A tryptophan in a loop marks one end of this site on a PIN domain nuclease from Alphaproteobacteria. From there, the surface runs across a hydrophobic patch to a helix bearing arginines.

Target sequence: MAYLLDTNAILFGLIMPDKIKPSIRALIRDPANRVCASVASIYEINFKVALGKLWLPVDFDITAHLVQADTELLSINPFHAAAASRLPLINRDPWDRLIAAQALNERLTLISSDKAIQALGVKTLW

Starting 88-residue minibinder: EEEEEEERERRSRRARFDYFGDSLQFLMKLFSSGEVGYDIDKDRDRLIELLYEYLKKKYPDDDSDILLEVIKEAIEFVKKYLEHRRRQ

In silico complex, binder last:
């Protein structure tokens, strides 16, 4: 199966494991599954740290942690960007919209507990 | 043979999130309770041993080199976290 982690799932998986259900941790851990993370999430995390909304050590390399865990990093391409604009406007967070568009376009199941992302009509699991 | 070793390594790489998170929780419990049993710098080797024993119980068949890598990363993370909190 193929999964895309949303931004919170990445953070929970790395530094708040009690926020992730054991069944979801098992899916991420299973090497038979394709597990992806968006560069949009990398930007969002680093931007939140820069704004002081999230604390991480100054030399904490989120990209390195994802790569070391065999998480596939997805770039944003023009189809993702265009598709994000066509999603329902009930969710206006640009990073959520990009991640959801990537999940739809790449046929990935989005691991997310966020009801606002679920409202975008993407296949989700939590 | 070598194929089994590679598969074990792949499983252990995918479990790095679990190792890191479990290590952070273990360390935070030690340092957040007000118990003054450990110094993150002076007791580094002892903390590595305690974490290794703890993780090896949870993941007995997993790659020991990957476990030790993650343990060391977790200790550094918590050290910086504790320094950050003391300045707040």
């Amino acid at each position: 199966m193929a999964y895309l982690l949303d931004t919170n799932a990445i953070l929970f998986g790395l530094i708040m494991p009690d926020k992730i259900k054991p069944s979801i941790r098992a899916l991420i851990r299973d090497p038979a599954n394709r597990v992806c993370a968006s560069v949009a999430s990398i930007y969002e995390i680093n931007f939140k740290v820069a704004l002081g909304k999230l604390w991480l050590p100054v030399d904490f390399d989120i990209t390195a942690h994802l790569v070391q865990a065999d998480t596939e990093l997805l770039s944003i391409n023009p189809f993702h960007a265009a598709a994000a604009s066509r999603l329902p406007l009930i969710n206006r967070d640009p990073w959520d919209r990009l991640i959801a568009a990537q999940a739809l376009n790449e046929r990935l199941t989005l691991i997310s507990s966020d009801k606002a992302i679920q409202a975008l009509g993407v296949k989700t699991l939590w | 043979e070598e194929e089994e070793e590679e598969e074990r390594e792949r499983r252990s790489r995918r479990a790095r999130f679990d190792y890191f998170g479990d290590s952070l929780q273990f360390l935070m419990k030690l340092f957040s309770s007000g118990e003054v049993g450990y110094d993150i710098d002076k007791d580094r080797d002892r903390l590595i041993e305690l974490l290794y024993e703890y993780l090896k119980k949870k993941y007995p068949d997993d790659d020991s080199d990957i476990l030790l890598e993650v343990i060391k990363e977790a200790i550094e993370f918590v050290k910086k976290y504790l320094e950050h909190r003391r300045r707040q």

The binder's helix 1 covers most of the site, while helix 3 meets the loop around target Trp55. All structures and binding outcomes here are computed predictions, with nothing measured in a lab. Each candidate modifies the reference, the best design so far, and its changes carry forward only if it becomes the new reference. Residues belong to the binder unless marked as the target's.

## Candidate 1

The Gly21Met/His84Ile variant looks, in prediction, like a far worse binder than the starting reference. Gly21 originally grazes target Leu14 and Pro17, and His84 hydrogen-bonds to target Trp55. The variant cannot be placed reliably, so crowding by methionine is only a guess.

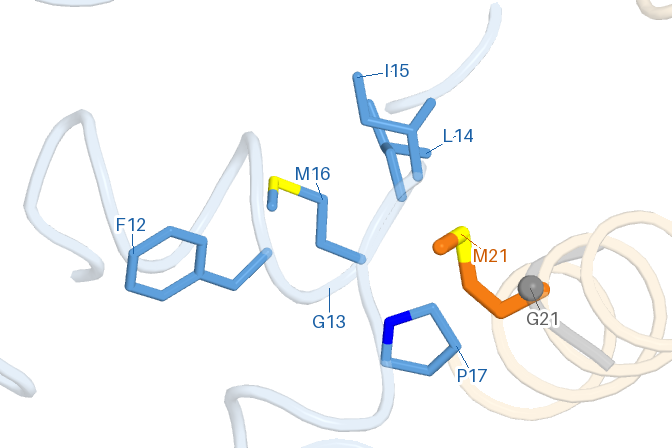
Gly21Met overlaid on the earlier pose beside target Leu14 and Pro17, with the old side chain gray, the new orange and the target blue. Here and below, any dashes link polar atoms that lie close in one sampled model; the discussion ignores those that don't recur across predictions.

## Candidate 2

Computed against the reference, Ala15Ser/Asp18Leu is positive for binding. In helix 1, Ser15 adds a hydrogen bond to target Arg29, while Leu18 replaces salt bridges to target Arg25 and Arg29 with packing. Arginine has both a polar tip and a hydrocarbon stem, so either change could help. This becomes the reference.

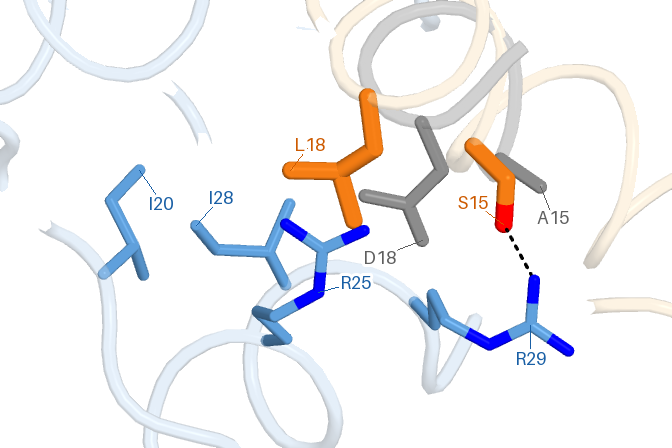
Ala15Ser/Asp18Leu beside target Arg25 and Arg29.

## Candidate 3

In the Arg14Phe/Phe20Met variant, the binder's predicted hold is weaker. Arg14 hydrogen-bonds to the backbone of target Ile28, Asp30 and Asn33, which a phenyl ring cannot do. Met20 keeps target His65 but loses target Leu14 and Phe60. Both losses may matter.

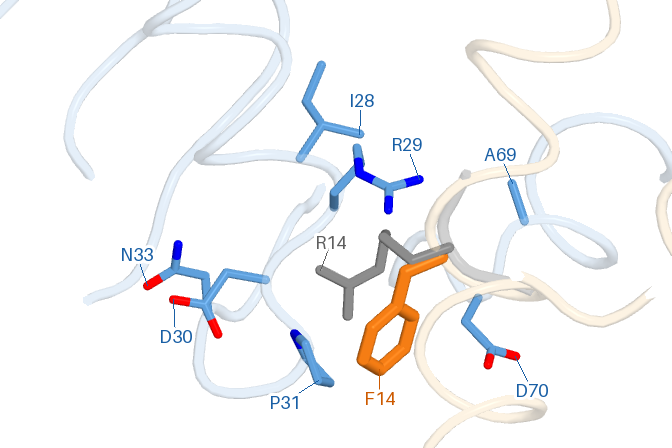
Arg14Phe among target Ile28, Asp30, Pro31 and Asn33.

## Candidate 4

Asp62Leu/Lys80Ser is modelled as a worse binder than the reference. Loop residue Asp62 gives up its salt bridge to target Arg29, and Lys80 in helix 3 its bridge to target Asp59. Ser80 rests against target Trp55 and Pro57, apparently too little compensation.

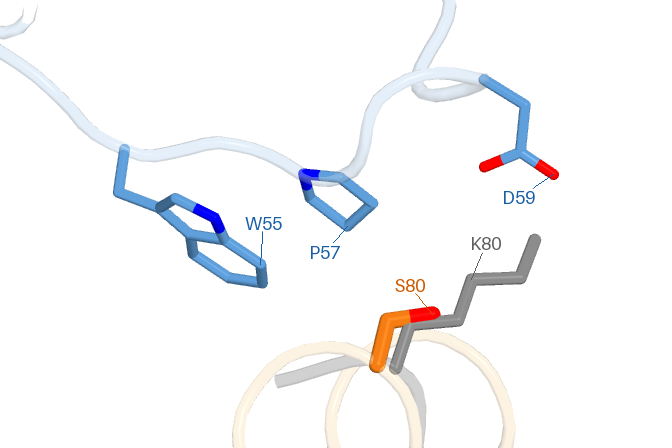
Lys80Ser near target Trp55, Pro57 and Asp59.

## Candidate 5

For Phe17His/Glu73His, the computed binding outcome is flat. His17 loses phenylalanine's contact with target Leu66 but hydrogen-bonds to target His65 and the backbone of target Ile10, perhaps an even trade. Position 73 drops a marginal contact with target Gln68.

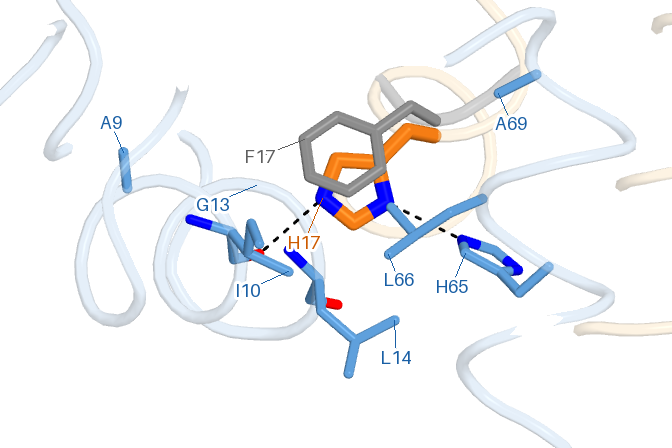
Phe17His among target Ile10, His65 and Leu66.

## Candidate 6

With Arg14Phe/Leu18Trp, the expected hold is far weaker. Trp18 spreads beyond the target's arginines to its Gly13, Pro17, Ile20 and Ile28, while Phe14 again forfeits the backbone hydrogen bonds. The added packing seems unable to replace them, and the bulky indole may carry its own cost.

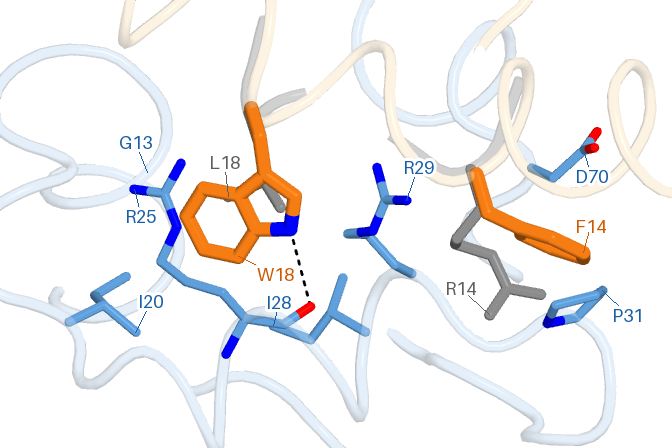
Arg14Phe/Leu18Trp around target Arg25, Ile28 and Arg29.

## Candidate 7

Phe20Tyr/Phe77His looks like a worse binder in prediction. Tyr20 loses target Leu14. In helix 3, His77 retains target Pro57 and Phe60 but leaves target Trp55 and Leu56, and His84 also lets go of the tryptophan. A smaller, polar ring probably suits this hydrophobic loop less well, though either change could be responsible.

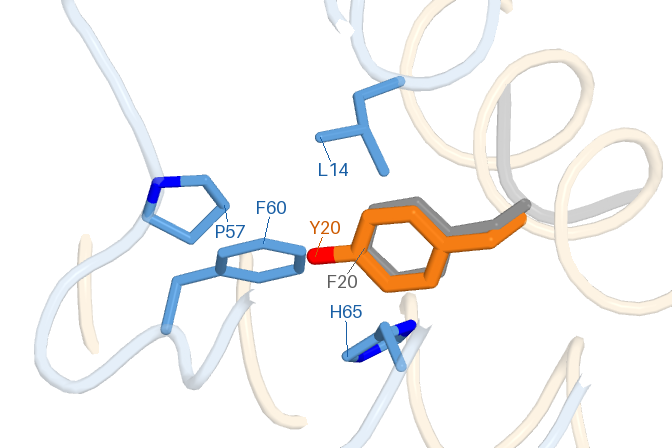
Phe20Tyr beside target Leu14, Phe60 and His65.

## Candidate 8

The computed effect of Arg11Pro/Arg13Ala on binding is negative. Pro11 largely loses the packing against target Arg29 and Pro31 and may distort helix 1. Ala13 cannot keep the salt bridge to target Asp70, although Arg14 picks one up.

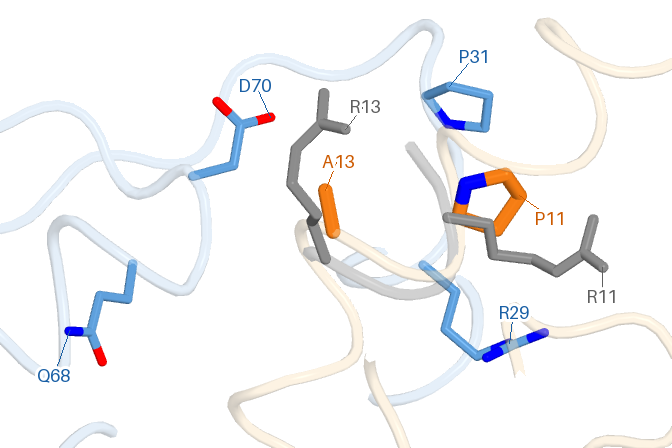
Arg11Pro/Arg13Ala near target Arg29, Pro31 and Asp70.

## Candidate 9

In the Arg14Asn/Gln25Trp variant, the modelled hold is weaker. Asn14 only rests against target Arg29, suggesting that it is too short to reach the backbone arginine binds. Trp25 stays on target Pro17 but loses glutamine's hydrogen bond to target Asp18.

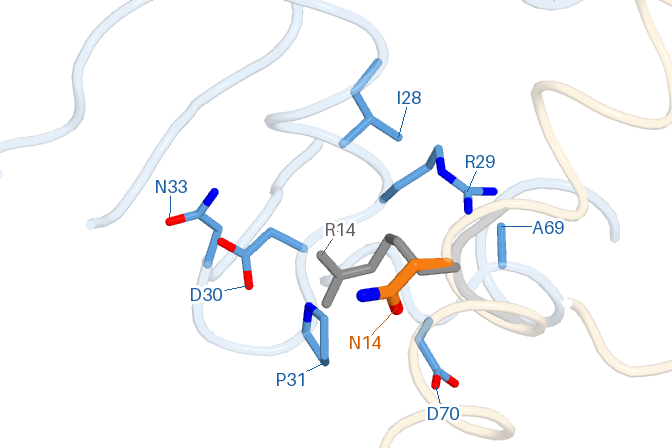
Arg14Asn near target Ile28, Arg29, Asp30 and Asn33.

## Candidate 10

Glu7Lys/Leu24Glu is predicted to bind neither better nor worse than the reference. Position 7 only skims target Pro31 with either charge. Glu24 lies against target Ile15, which leucine only brushed, so both positions may be peripheral enough to tolerate a charge.

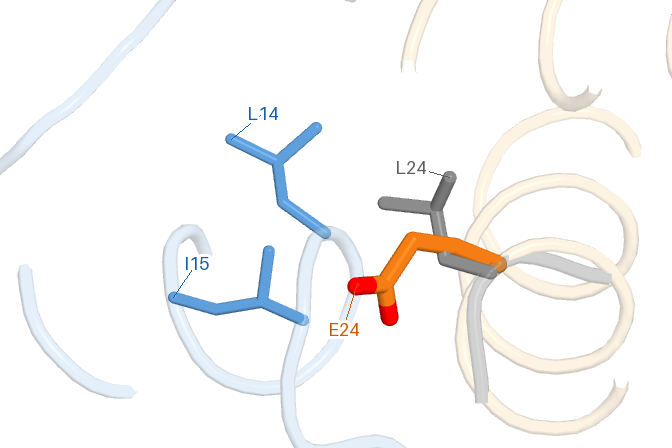
Leu24Glu beside target Leu14 and Ile15.

## Candidate 11

Computed against the reference, Phe20Thr/His84Leu is negative for binding. The short Thr20 reaches target His65 but no longer target Leu14 or Phe60. Leu84 still touches target Trp55 but cannot hydrogen-bond to it. Either loss could explain the decline.

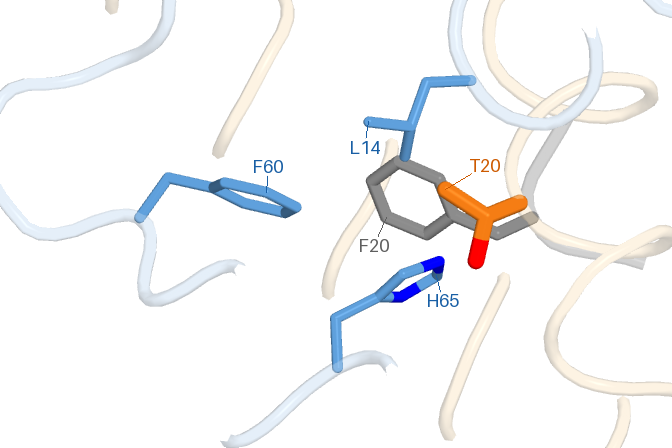
Phe20Thr near target Leu14, Phe60 and His65.

## Candidate 12

With Arg13Phe/Lys58Gln, the predicted hold is essentially unchanged. Phe13 surrenders the salt bridge to target Asp70, and Arg14 again takes it over, possibly cushioning the loss. Gln58 in helix 2 removes a positive charge near target Arg25, with no net benefit in this pairing.

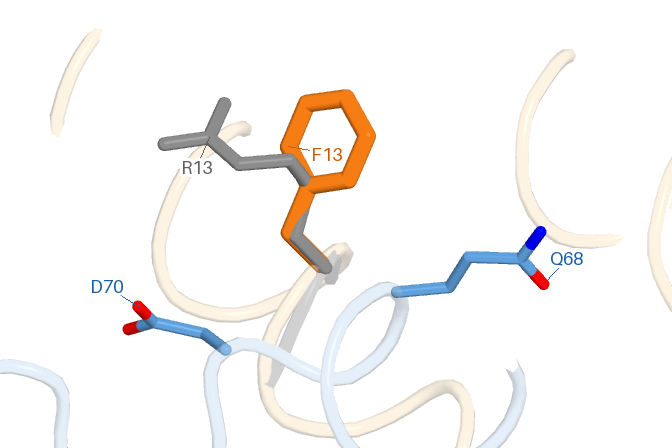
Arg13Phe near target Gln68 and Asp70.

## Candidate 13

Phe17Met/Phe20His is modelled as a better binder than the reference. Met17 keeps target Leu66 and exchanges target Ile10 and Gly13 for target Leu14. His20 trades hydrophobic packing for a hydrogen bond to the backbone of target Leu14, and the backbone of Gly21 bonds there too. A flexible chain and a smaller polar ring may together seat helix 1 more snugly. Both changes enter the new reference.

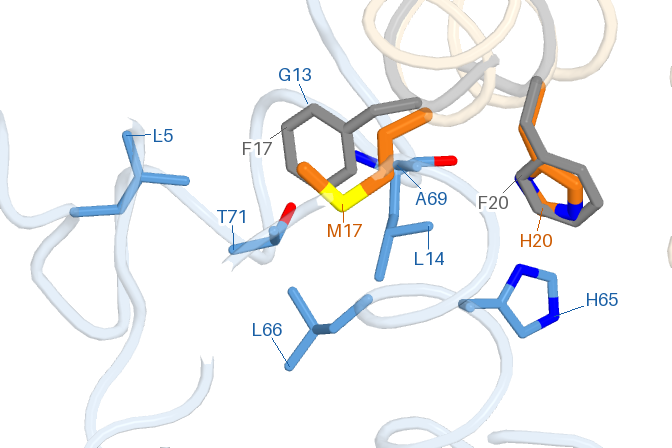
Phe17Met/Phe20His among target Leu14, His65 and Leu66.

## Candidate 14

For Asp22Pro/Lys29Arg, the computed binding outcome is strongly negative. Pro22 touches target Pro17 but sacrifices the salt bridge to target Arg25, and Met17 slips off target Leu14. Position 29 loses only a faint contact with target Asp18, making proline within helix 1 the likelier cause.

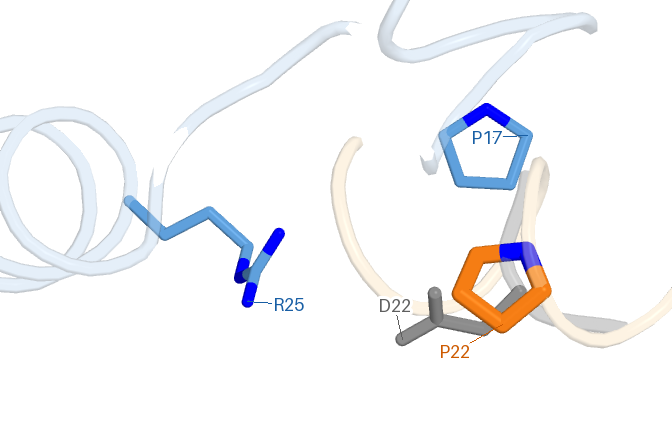
Asp22Pro near target Pro17 and Arg25.

## Candidate 15

In the Arg11Leu/Gln25Arg variant, the expected hold is about the same. Leu11 preserves packing on target Arg29 and Pro31 without the like-charge approach. Arg25 swaps hydrogen bonds to target Asp18 for a salt bridge and leaves target Met16, plausibly a balanced exchange.

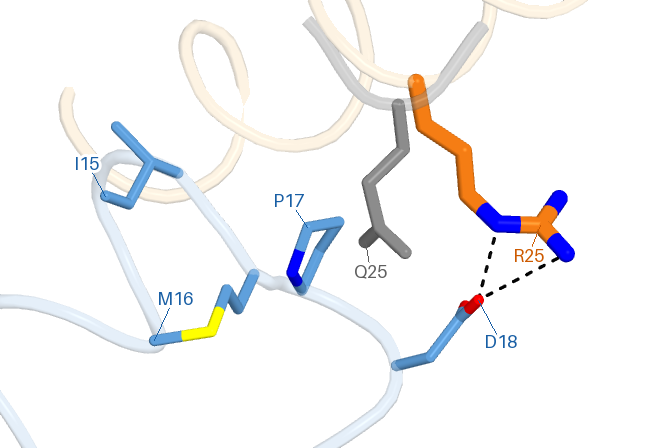
Gln25Arg beside target Met16, Pro17 and Asp18.

## Candidate 16

Arg10Gln/Arg16Trp looks, in prediction, like neither a better nor a worse binder. Gln10 keeps the contact with target Pro31. Trp16 still covers target Gln68 and Ala69, while its hydrogen bond moves from target Gln68 to target His65, so both roles seem preserved.

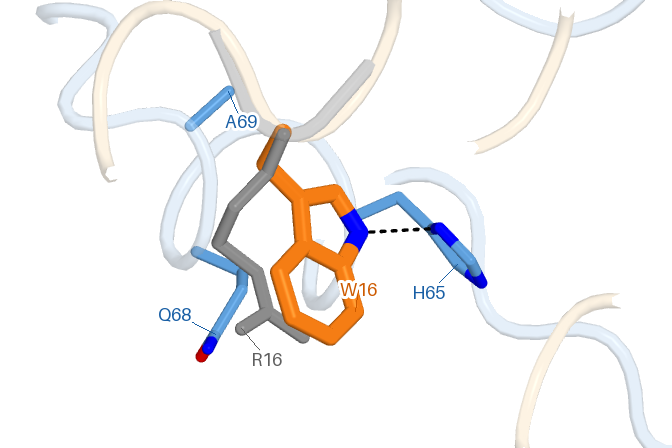
Arg16Trp beside target His65, Gln68 and Ala69.

## Candidate 17

Computed against the reference, Arg11Met/Lys80His is flat for binding. Met11 maintains packing on target Arg29 and Pro31. His80 loses the salt bridge to target Asp59 and gains contact with target Trp55. That bridge appears dispensable, which casts suspicion on Asp62Leu in candidate 4.

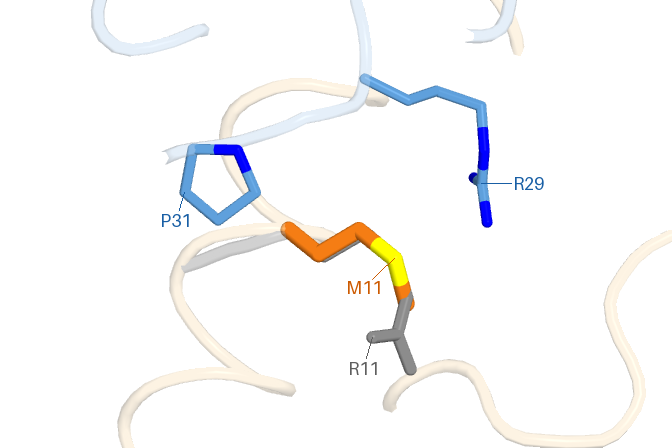
Arg11Met beside target Arg29 and Pro31.

## Candidate 18

With Arg11Tyr/Phe77Val, the modelled hold is far weaker. Tyr11 adds contact with target Asp30, but Val77 keeps only Pro57 of the target's hydrophobic loop. His20 and Gly21 also lose their bonds to target Leu14, suggesting that a gap under helix 3 may unsettle helix 1.

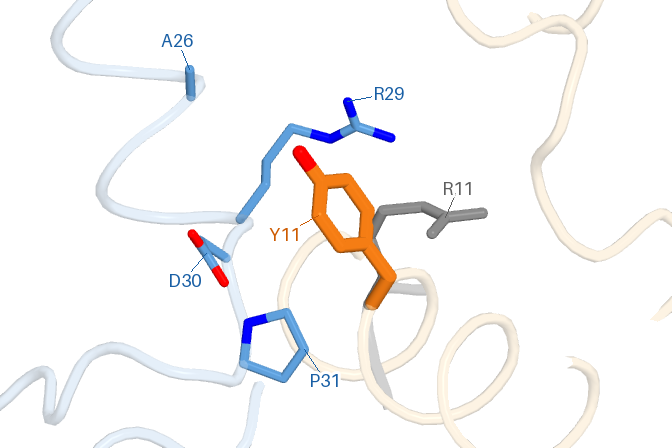
Arg11Tyr beside target Arg29, Asp30 and Pro31.

## Candidate 19

Met17Ser/Phe77Val is predicted to be a far worse binder than the reference. Ser17 leaves target Leu14 and Leu66 for target His65, Val77 misses target Trp55 and Leu56, and His20 loses its backbone bond. Both smaller side chains probably underfill the hydrophobic surface.

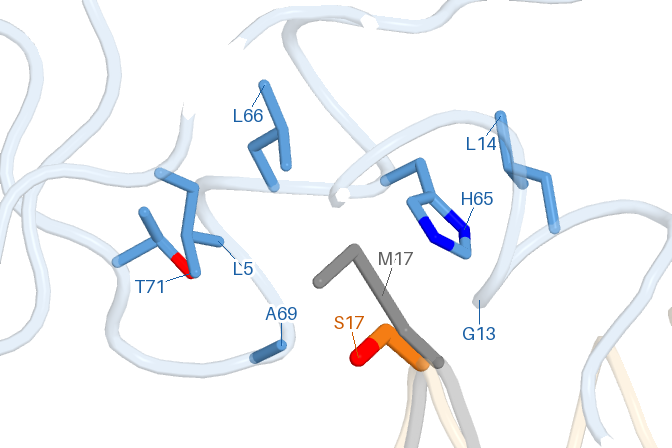
Met17Ser near target Leu14, His65 and Leu66.

## The resulting design

The best design is candidate 13, which carries Ala15Ser/Phe17Met/Asp18Leu/Phe20His. It is predicted to bind far better than the start, with a confidently modelled interface.

Final sequence: EEEEEEERERRSRRSRMLYHGDSLQFLMKLFSSGEVGYDIDKDRDRLIELLYEYLKKKYPDDDSDILLEVIKEAIEFVKKYLEHRRRQ

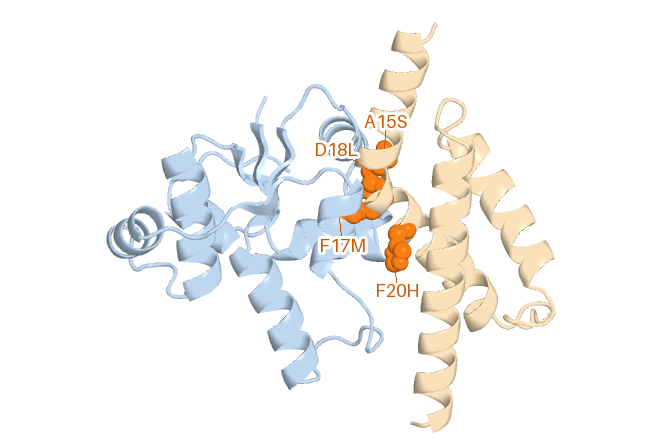
The final complex, with the target pale blue, the binder pale orange and side chains that differ from the start as orange spheres.

## What the target wants

Because changes come in pairs, preferences at single positions are inferences. Along helix 1, the predictions favor Arg14, a long hydrogen-bond donor reaching the backbone of target Ile28, Asp30 and Asn33. They also favor small, polar Ser15 with hydrophobic Leu18 at the target's arginines, and flexible Met17 with hydrogen-bonding His20 at target Leu14, where Gly21 allows close backbone approach.

On helix 3, they favor a large hydrophobic ring, Phe77, against target Trp55, Leu56, Pro57 and Phe60, with His84 bonding to the tryptophan. The acidic Asp22 and Asp62 appear worth keeping opposite target Arg25 and Arg29. Positions 7, 10, 11, 13, 16, 24, 25, 58, 73 and 80 each tolerate at least one alternative.

The predictions disfavor replacing Arg14, shrinking Phe77, and putting proline in helix 1. Less certainly, they also disfavor serine at 17 and added bulk at 18 or 21.